# Side-chain swaps in a minibinder against a DUF5675 family protein

The surface this binder covers is a stretch of beta strands and neighboring loops on a DUF5675 family protein from Flavobacteriaceae. It combines an arginine-rich strand with a patch of serines and hydrophobic side chains. The helical, 66-residue minibinder meets it mainly through helices 1 and 3. All structures and binding effects here are computed predictions, not laboratory measurements.

Target sequence: MKKNCPEVRMHRYNQDRNQTLSSAVIINPIRQLVYSSVMLERGWRNNENRVSCLPIGIYPLVLEYSPAFKMDLWEIKESGHRSECKFHAANFWKQLNGCVAPGRRPRDLDNDGYLDVTDSKKTLADFHKALSGYTEAVLVITGEPGIN

Starting binder: MSRYEKIASELEEHFHELVKFASFNDYKDFDKQLYKILKEFPDDKEAKSLLIFFISTVKFFLKLSD

Modelled complex:
């Protein structure tokens, strides 16, 4: 276990068939809160690859280059049969294929009845800044808000 | 500035004060403020979600200081 890693905690507070919203914080290794945002995911679809949010649990995070995004992104490791689950910018839930998008505020951006998030690109930059100096972290996903 | 953005700005301001290692002795008064906002925007799904997000963050902060 790596005690000198920051911890990303996501607490799911709202979930429907299409989207999941979490309150997320980052805690540095000396237990200081250094970041807070909303996180957007897909809804729960039985942990199916590319269409479901991940199960609750604890996952290693590793900073890795993404050829698709042409930048380093934090990837969620040890996710079983799931592939390429990472934190990346996206304002709309439909743009997520099992990944997590940080955002500033919940908002129904396209009036489809499901909340999205604002300012994901800038919020992702803040996420990276809060984790600056590390290449490994721990992700903790909690919360079972029920299907709305 | 929209009503939503004004609410969000106020919540972020309060959150920043909490993150600066301020005492969380004001939690009960904070709940009163949040309840007041919910009464003013009873049908605003976005405002409700923002408030629940913030309440969830505050509860975690209280747990962390345990």
């Amino acid at each position: 276990m790596k005690k000198n890693c920051p911890e990303v905690r996501m607490h799911r507070y709202n979930q429907d068939r299409n989207q999941t919203l979490s309150s997320a914080v980052i805690i540095n290794p000396i237990r200081q809160l250094v970041y807070s945002s909303v996180m957007l995911e897909r809804g729960w679809r039985n942990n199916e690859n590319r269409v479901s949010c991940l199960p609750i649990g604890i996952y290693p995070l590793v900073l890795e280059y993404s050829p698709a995004f042409k930048m380093d992104l934090w990837e969620i490791k040890e996710s079983g049969h799931r592939s390429e689950c990472k934190f990346h910018a996206a304002n709309f839930w439909k743009q997520l294929n099992g990944c997590v998008a940080p955002g500033r505020r919940p908002r129904d951006l396209d009036n489809d009845g499901y909340l999205d998030v604002t300012d994901s690109k800038k919020t992702l930059a803040d996420f990276h800044k809060a984790l600056s100096g590390y290449t490994e972290a721990v992700l903790v996903i909690t919360g079972e808000p029920g299907i709305n | 500035m929209s009503r939503y953005e004004k609410i969000a700005s106020e919540l972020e301001e309060h959150f920043h004060e909490l993150v600066k290692f301020a005492s969380f002795n004001d939690y009960k008064d904070f709940d009163k403020q949040l309840y007041k906002i919910l009464k003013e925007f009873p049908d605003d799904k976005e405002a409700k979600s923002l408030l629940i997000f913030f309440i969830s963050t505050v509860k975690f902060f209280l747990k962390l200081s345990d």

Each mutant is made from the best design so far, and its swaps carry forward only if it improves on that design.

## Tyr4Asn + Ser49Ala

Is the Tyr4Asn + Ser49Ala mutant a poorer binder than the starting design?

Yes, it is predicted to be poorer. Binder Tyr4 originally rests against target Arg105 and Arg107 and hydrogen-bonds to the Pro106 backbone, while binder Ser49 bonds to target Tyr13. The mutant cannot be placed reliably, so its contacts are unknown and neither swap can be singled out.

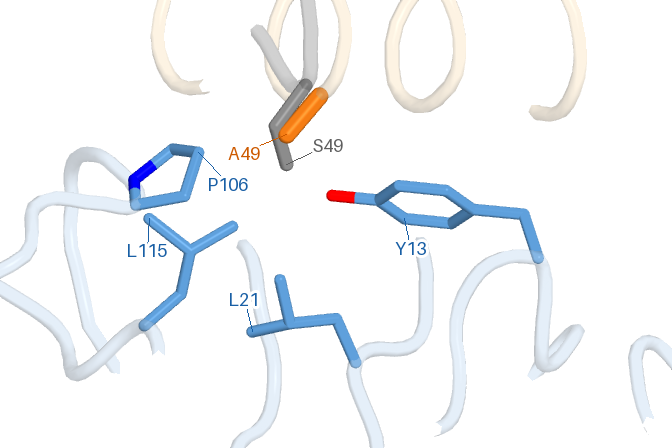
Ser49Ala is shown near target Tyr13 and Pro106, with the old side chain gray, the new one orange and target residues blue. The close-ups each come from a single predicted structure, whose polar contacts are dashed; the discussion ignores those that don't recur across predictions.

## Glu5Thr + Ser56Glu + Phe60Ile

Is Glu5Thr + Ser56Glu + Phe60Ile a gain or a loss for binding?

Seemingly neither: the prediction is a wash, though the binder sits differently. Its residue 5 trades a salt bridge with target Arg107 for contact with Leu115. Binder Glu56 finds no steady partner, and Ile60 keeps target Ile27 but loses Arg9 and Val25.

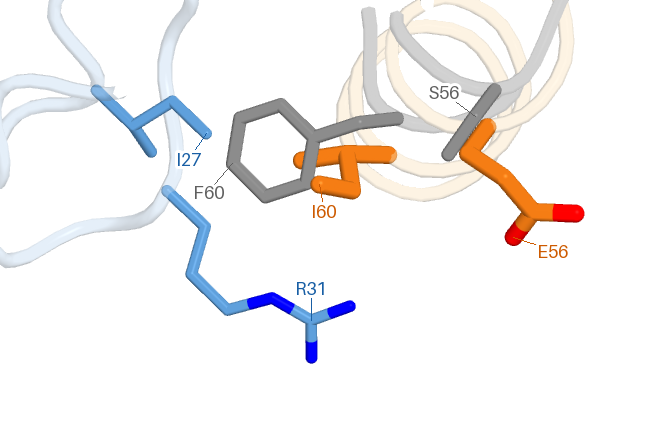
Phe60Ile and Ser56Glu appear with target Ile27 and Arg31, the old binder laid onto the new pose.

## Glu5Asp + Ser49Ala + Ser56Asn

Does the binder bind better with Glu5Asp + Ser49Ala + Ser56Asn?

Yes, predicted binding improves, and all three swaps stay. Binder Asp5 pairs with target Arg105 as well as Arg107. Binder Asn56 hydrogen-bonds to target Ser23, which loses its bond to binder Thr57. Binder Ala49 gives up the side-chain bond to target Tyr13 but keeps the backbone one. The new polar contacts plausibly outweigh the losses.

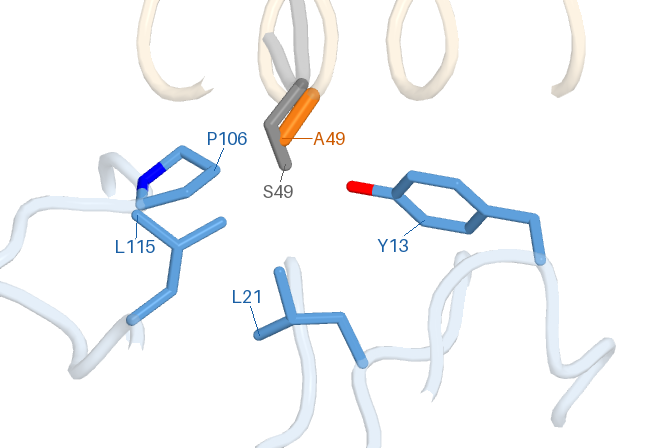
Ser49Ala is shown among target Tyr13, Leu21, Pro106 and Leu115.

## Glu12Pro

Which word fits Glu12Pro: better, worse or tie?

Worse, by prediction. Binder residue 12 loses its salt bridge to target Arg105, and binder Asp5 and Ala8 lose their arginine contacts too. Proline cannot donate a backbone hydrogen bond, so it probably distorts helix 1.

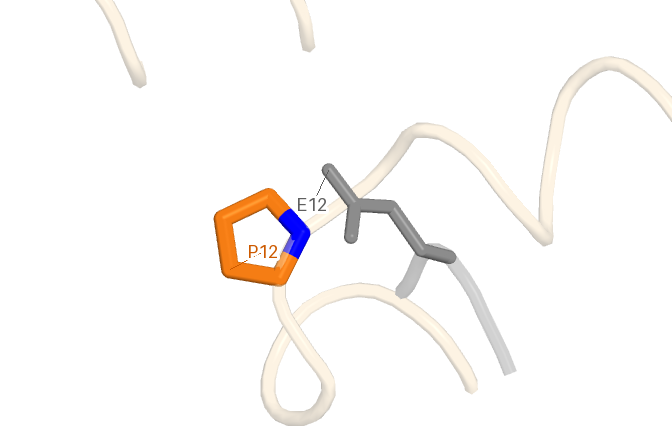
Glu12Pro is shown with the old binder laid onto the new pose and no target residue close enough to draw.

## Lys45Leu + Glu46Arg

Does Lys45Leu + Glu46Arg make the binder less sticky?

Yes, it is predicted to be far less sticky, and no dependable pose emerges. Beforehand, binder Lys45 bonds to the backbone of target Gly113 and touches Leu115, while binder Glu46 pairs with target Arg107 and bonds to the Asp108 backbone. Leucine cannot make lysine's hydrogen bond, and the new arginine may repel Arg107.

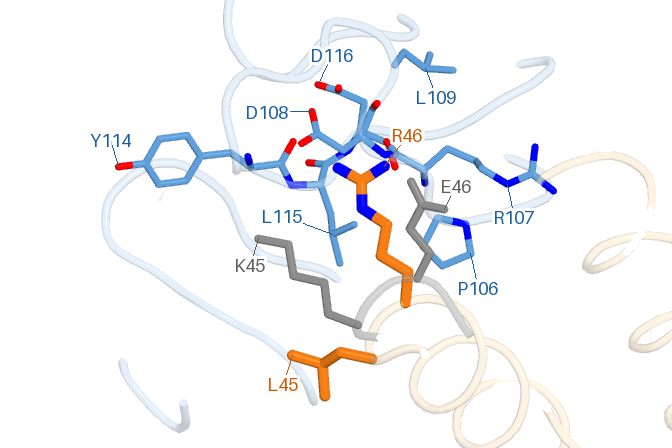
Lys45Leu and Glu46Arg are laid onto the earlier pose beside target Arg107, Asp108 and Leu115.

## His16Glu + Ala22Lys

Is the His16Glu + Ala22Lys mutant a poorer binder than the best design so far?

No, it is a better predicted binder, and both swaps carry forward. Lys22, in a binder loop, reaches target Gln32, where alanine has no steady contact. Binder residue 16 has no lasting partner before or after. Lysine's reach is a plausible explanation, though this mutant does not separate the swaps.

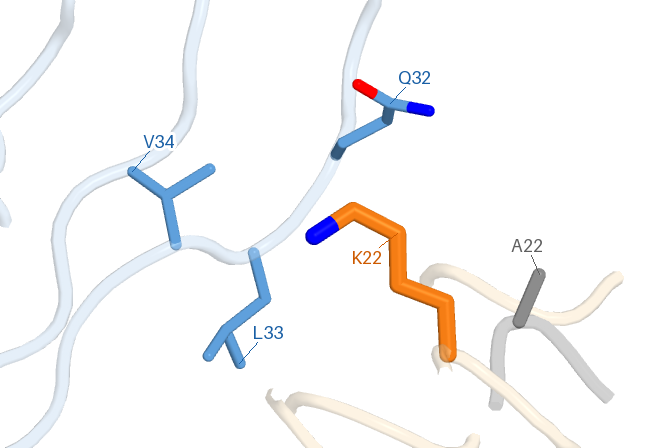
Ala22Lys appears near target Gln32, Leu33 and Val34, the old binder laid onto the new pose.

## Lys22Thr

Does Lys22Thr amount to a gain or a loss?

Seemingly a loss in predicted binding. The binder loop no longer touches target Gln32. Because this swap comes alone, it supports a contribution from lysine, perhaps through its length or charge.

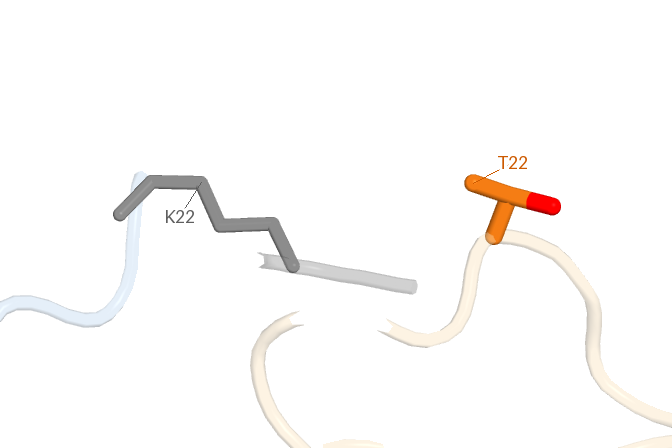
Lys22Thr is shown with the old binder laid onto the new pose and no target residue within drawing range.

## Ser9Tyr + Leu50Gln + Phe60Met

Is binding better with Ser9Tyr + Leu50Gln + Phe60Met?

No, it is computed to be worse. Binder residue 9 loses its hydrogen bond to target Arg105, which also parts from binder Asp5 and Ala8. Binder Gln50 still meets target Pro106, but with a more polar side chain. Binder Met60 touches target Ser23 and Val25, whereas phenylalanine spans Arg9, Val25, Ile27 and Leu33. Any of these changes could contribute.

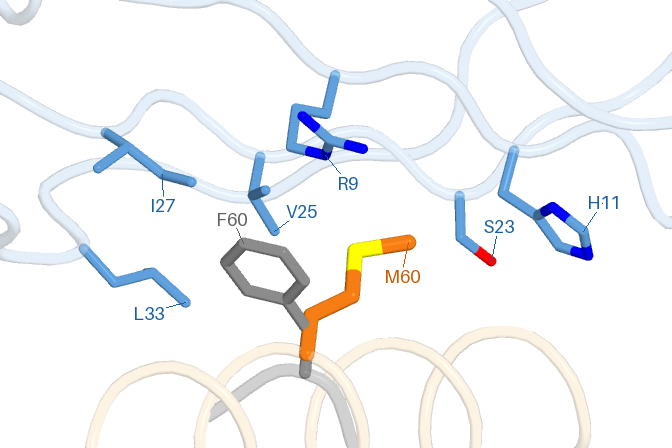
Phe60Met is shown with target Arg9, Ser23, Val25, Ile27 and Leu33.

## Glu46Asp + Phe61Lys

Is Glu46Asp + Phe61Lys better, worse or a tie?

Worse, as modelled. The shorter binder Asp46 keeps the bond to the backbone of target Asp108 but loses the Arg107 salt bridge. Binder Lys61 still touches target Leu33, bringing a charge toward a hydrophobic side chain. Either could explain the decline.

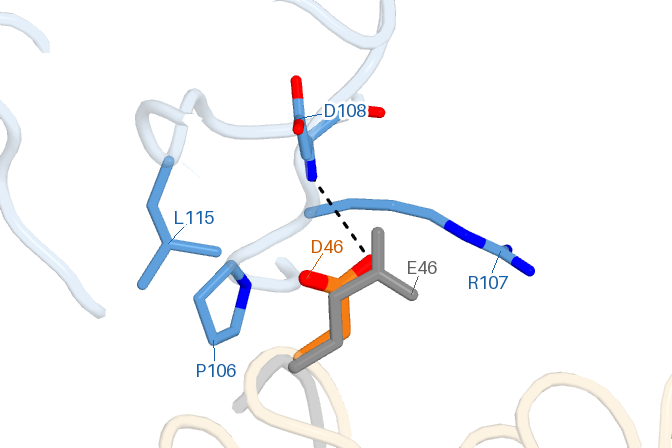
Glu46Asp appears beside target Pro106, Arg107, Asp108 and Leu115.

## Phe15Tyr + Lys22Leu

With Phe15Tyr + Lys22Leu, does the binder become less sticky?

Yes, much less sticky in the prediction. Binder Tyr15 keeps target Ser36 but loses Leu33, and binder Leu22 lacks lysine's contact with target Gln32. Binder Tyr4 also slips off target Arg105. The added hydroxyl may fit poorly here, but its effect cannot be separated from the loss of lysine.

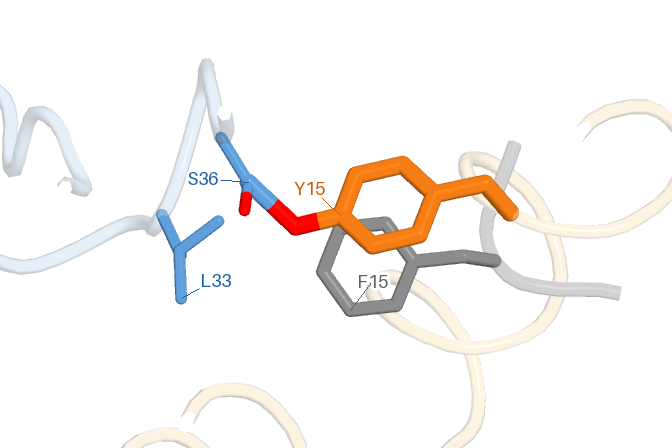
Phe15Tyr is shown beside target Leu33 and Ser36.

## Phe24Tyr + Gln33Glu + Phe53Tyr

Does Phe24Tyr + Gln33Glu + Phe53Tyr give a poorer binder?

No, an equivalent one is predicted. Binder residues 24 and 33, in helix 2, make no steady target contact either way. Binder Tyr53 retains the ring's packing and adds hydrogen bonds to target Ser36 and Ser37. These may merely repay the cost of taking a hydroxyl out of water.

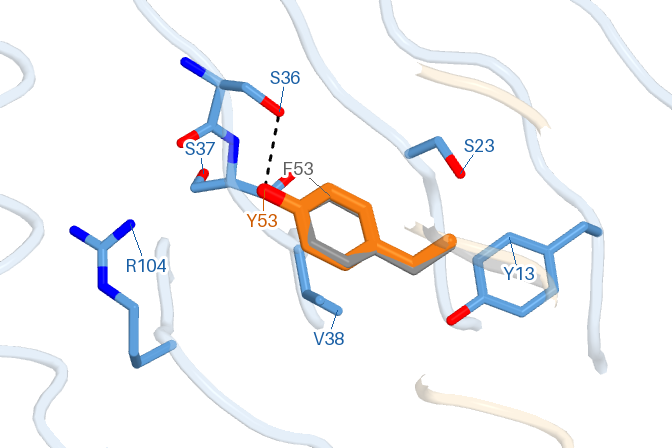
Phe53Tyr sits among target Tyr13, Ser23, Ser36, Ser37 and Val38.

## Glu46Met + Phe53Tyr

Is Glu46Met + Phe53Tyr a gain or a loss?

Apparently neither, as computed binding is about the same. Binder Met46 exchanges glutamate's polar bonds for packing against target Arg107 and Leu115, while binder Tyr53 again bonds to target Ser36 and Ser37. Helix 1 loses some contacts, including the Ser9 bond to target Arg105. Gains and losses may cancel.

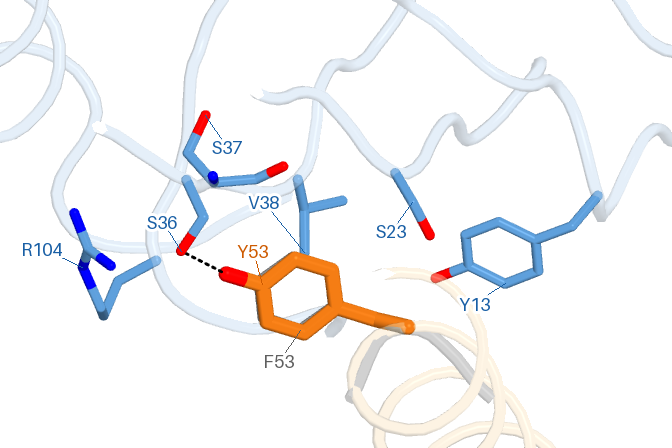
Phe53Tyr is shown with target Tyr13, Ser36, Ser37 and Arg104.

## Tyr4Asn + Ala8Val + Phe15Gln

Does the binder hold the target better with Tyr4Asn + Ala8Val + Phe15Gln?

No, it is expected to do worse. Binder Asn4 loses tyrosine's hold on target residues 105 to 107, and binder Gln15 leaves target Leu33 and only grazes Ser36. Binder Val8 still meets target Arg105, but binder Asp5 and Ser9 lose their arginine bonds. Removing the rings may unseat helix 1.

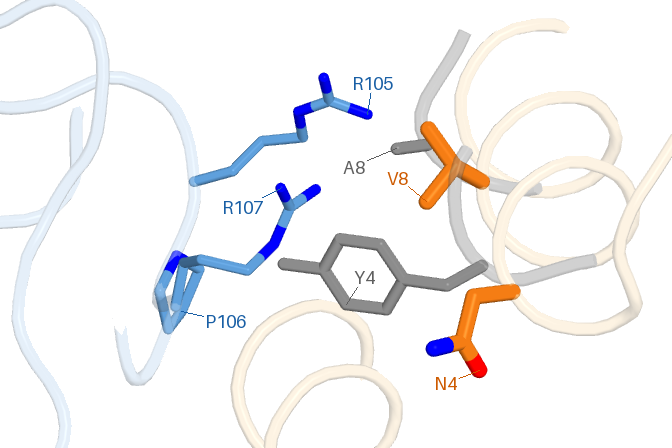
Tyr4Asn and Ala8Val appear beside target Arg105, Pro106 and Arg107.

## Phe53Asn + Phe60Val

How does Phe53Asn + Phe60Val rate: better, worse or tie?

Better in predicted binding, so both swaps stay. Binder Asn53 still touches target Tyr13, Ser23 and Val38, while binder Val60 keeps only target Leu33. Elsewhere, binder Phe15, Ala49 and Leu64 gain packing against target Tyr35, Tyr13 and Ile27 respectively, though binder Phe61 leaves Leu33. Smaller side chains may let helix 3 settle more snugly.

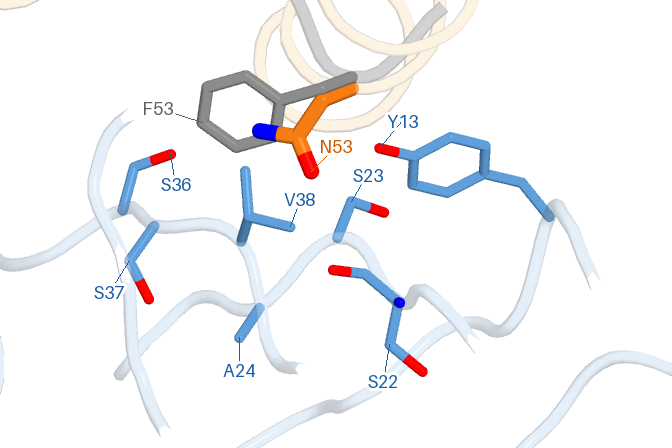
Phe53Asn is shown among target Tyr13, Ser23, Ser37 and Val38.

## Asp5Trp + Phe15Ile + Ile52Met

Is the binder less sticky with Asp5Trp + Phe15Ile + Ile52Met?

Yes, far less, as modelled. Binder Trp5 lies against target Arg105 and Arg107 without aspartate's salt bridges, and neighboring binder Tyr4 loses its contacts, perhaps through crowding. Binder Ile15 loses target Leu33 and Tyr35 and merely brushes Ser36. Binder Met52 preserves the contact with target Tyr13.

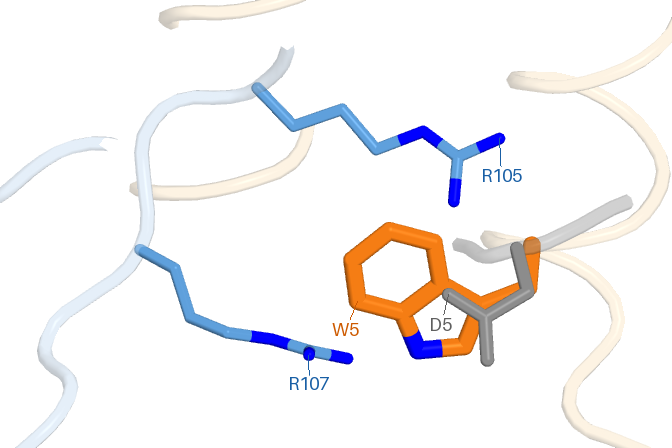
Asp5Trp appears beside target Arg105 and Arg107.

## Lys45Met + Glu46Tyr

Is the Lys45Met + Glu46Tyr mutant a poorer binder than the best design so far?

Yes, a far poorer one is predicted, with no trustworthy pose. Methionine cannot reproduce binder Lys45's bond to the backbone of target Gly113, and tyrosine lacks the charge to pair with target Arg107. Since an earlier mutant tolerates Glu46Met, losing lysine or adding bulk may matter more than losing the acid.

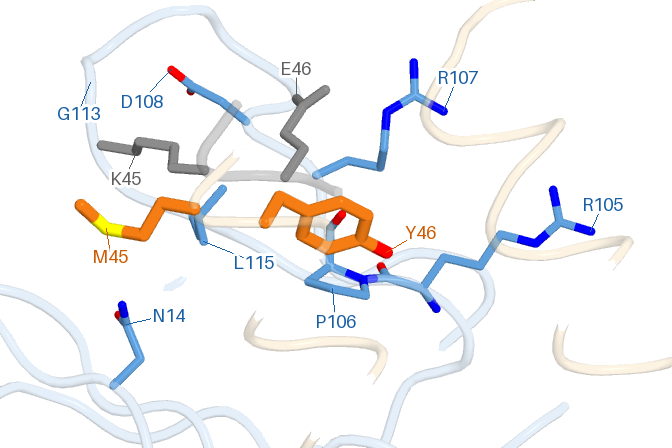
Lys45Met and Glu46Tyr are laid onto the earlier pose near target Arg107, Asp108, Gly113 and Leu115.

## Thr57Val

Does Thr57Val bring a gain or a loss?

Seemingly a gain in predicted binding, and the swap is kept. Binder residue 57 trades a hydrogen bond to target Ser36 for packing against Val25 and Ser36. Valine has a methyl in place of threonine's hydroxyl, which probably suits this partly hydrophobic spot. Binder Asn53 gains a bond to target Ser23, and binder Phe61 replaces Val60 against target Leu33.

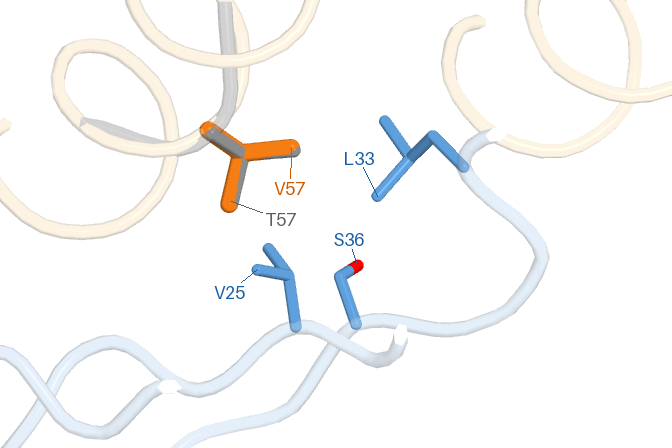
Thr57Val is shown with target Val25, Leu33 and Ser36.

## What this target wants from a binder

The best design overall carries Glu5Asp + His16Glu + Ala22Lys + Ser49Ala + Phe53Asn + Ser56Asn + Thr57Val + Phe60Val. It is predicted to bind far better than the start, with a confidently modelled interface.

Final binder: MSRYDKIASELEEHFEELVKFKSFNDYKDFDKQLYKILKEFPDDKEAKALLINFINVVKVFLKLSD

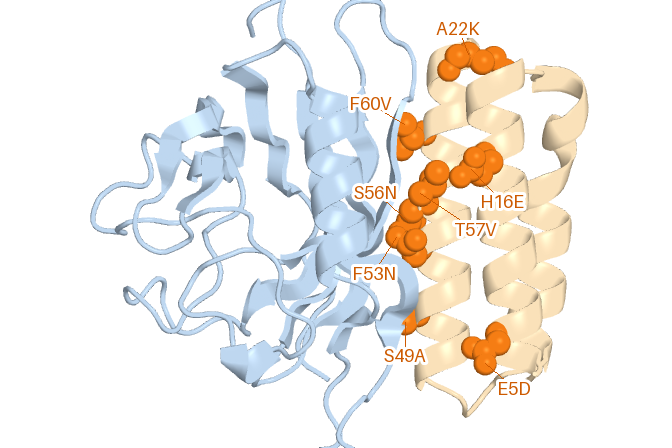
The whole final complex shows the target in pale blue and the binder in pale orange, with side chains that differ from the start as orange spheres.

Against target Arg105 and Arg107, the predictions favor a binder with Tyr4, acids at 5 and 12, and small Ala8 and Ser9. They also favor binder Phe15 against target Leu33 and Tyr35, and binder Lys22 reaching target Gln32.

In helix 3, they favor keeping Lys45 and Glu46 for their bonds to the target's loop backbone, though methionine at 46 is tolerated alongside Tyr53. Nonpolar binder residues 49, 50 and 52 cover target Pro106 and Tyr13, and asparagines at 53 and 56 bond to target Ser23. Binder Val57, Phe61 and Leu64 cover the hydrophobic patch of target Val25, Ile27 and Leu33, with a compact valine at binder position 60.

The predictions disfavor proline at binder position 12 and threonine at 22. On the evidence of combined swaps only, they also disfavor replacing Tyr4 or Phe15, adding bulk at 5 or 9, putting lysine at 61, and changing Lys45 and Glu46 together.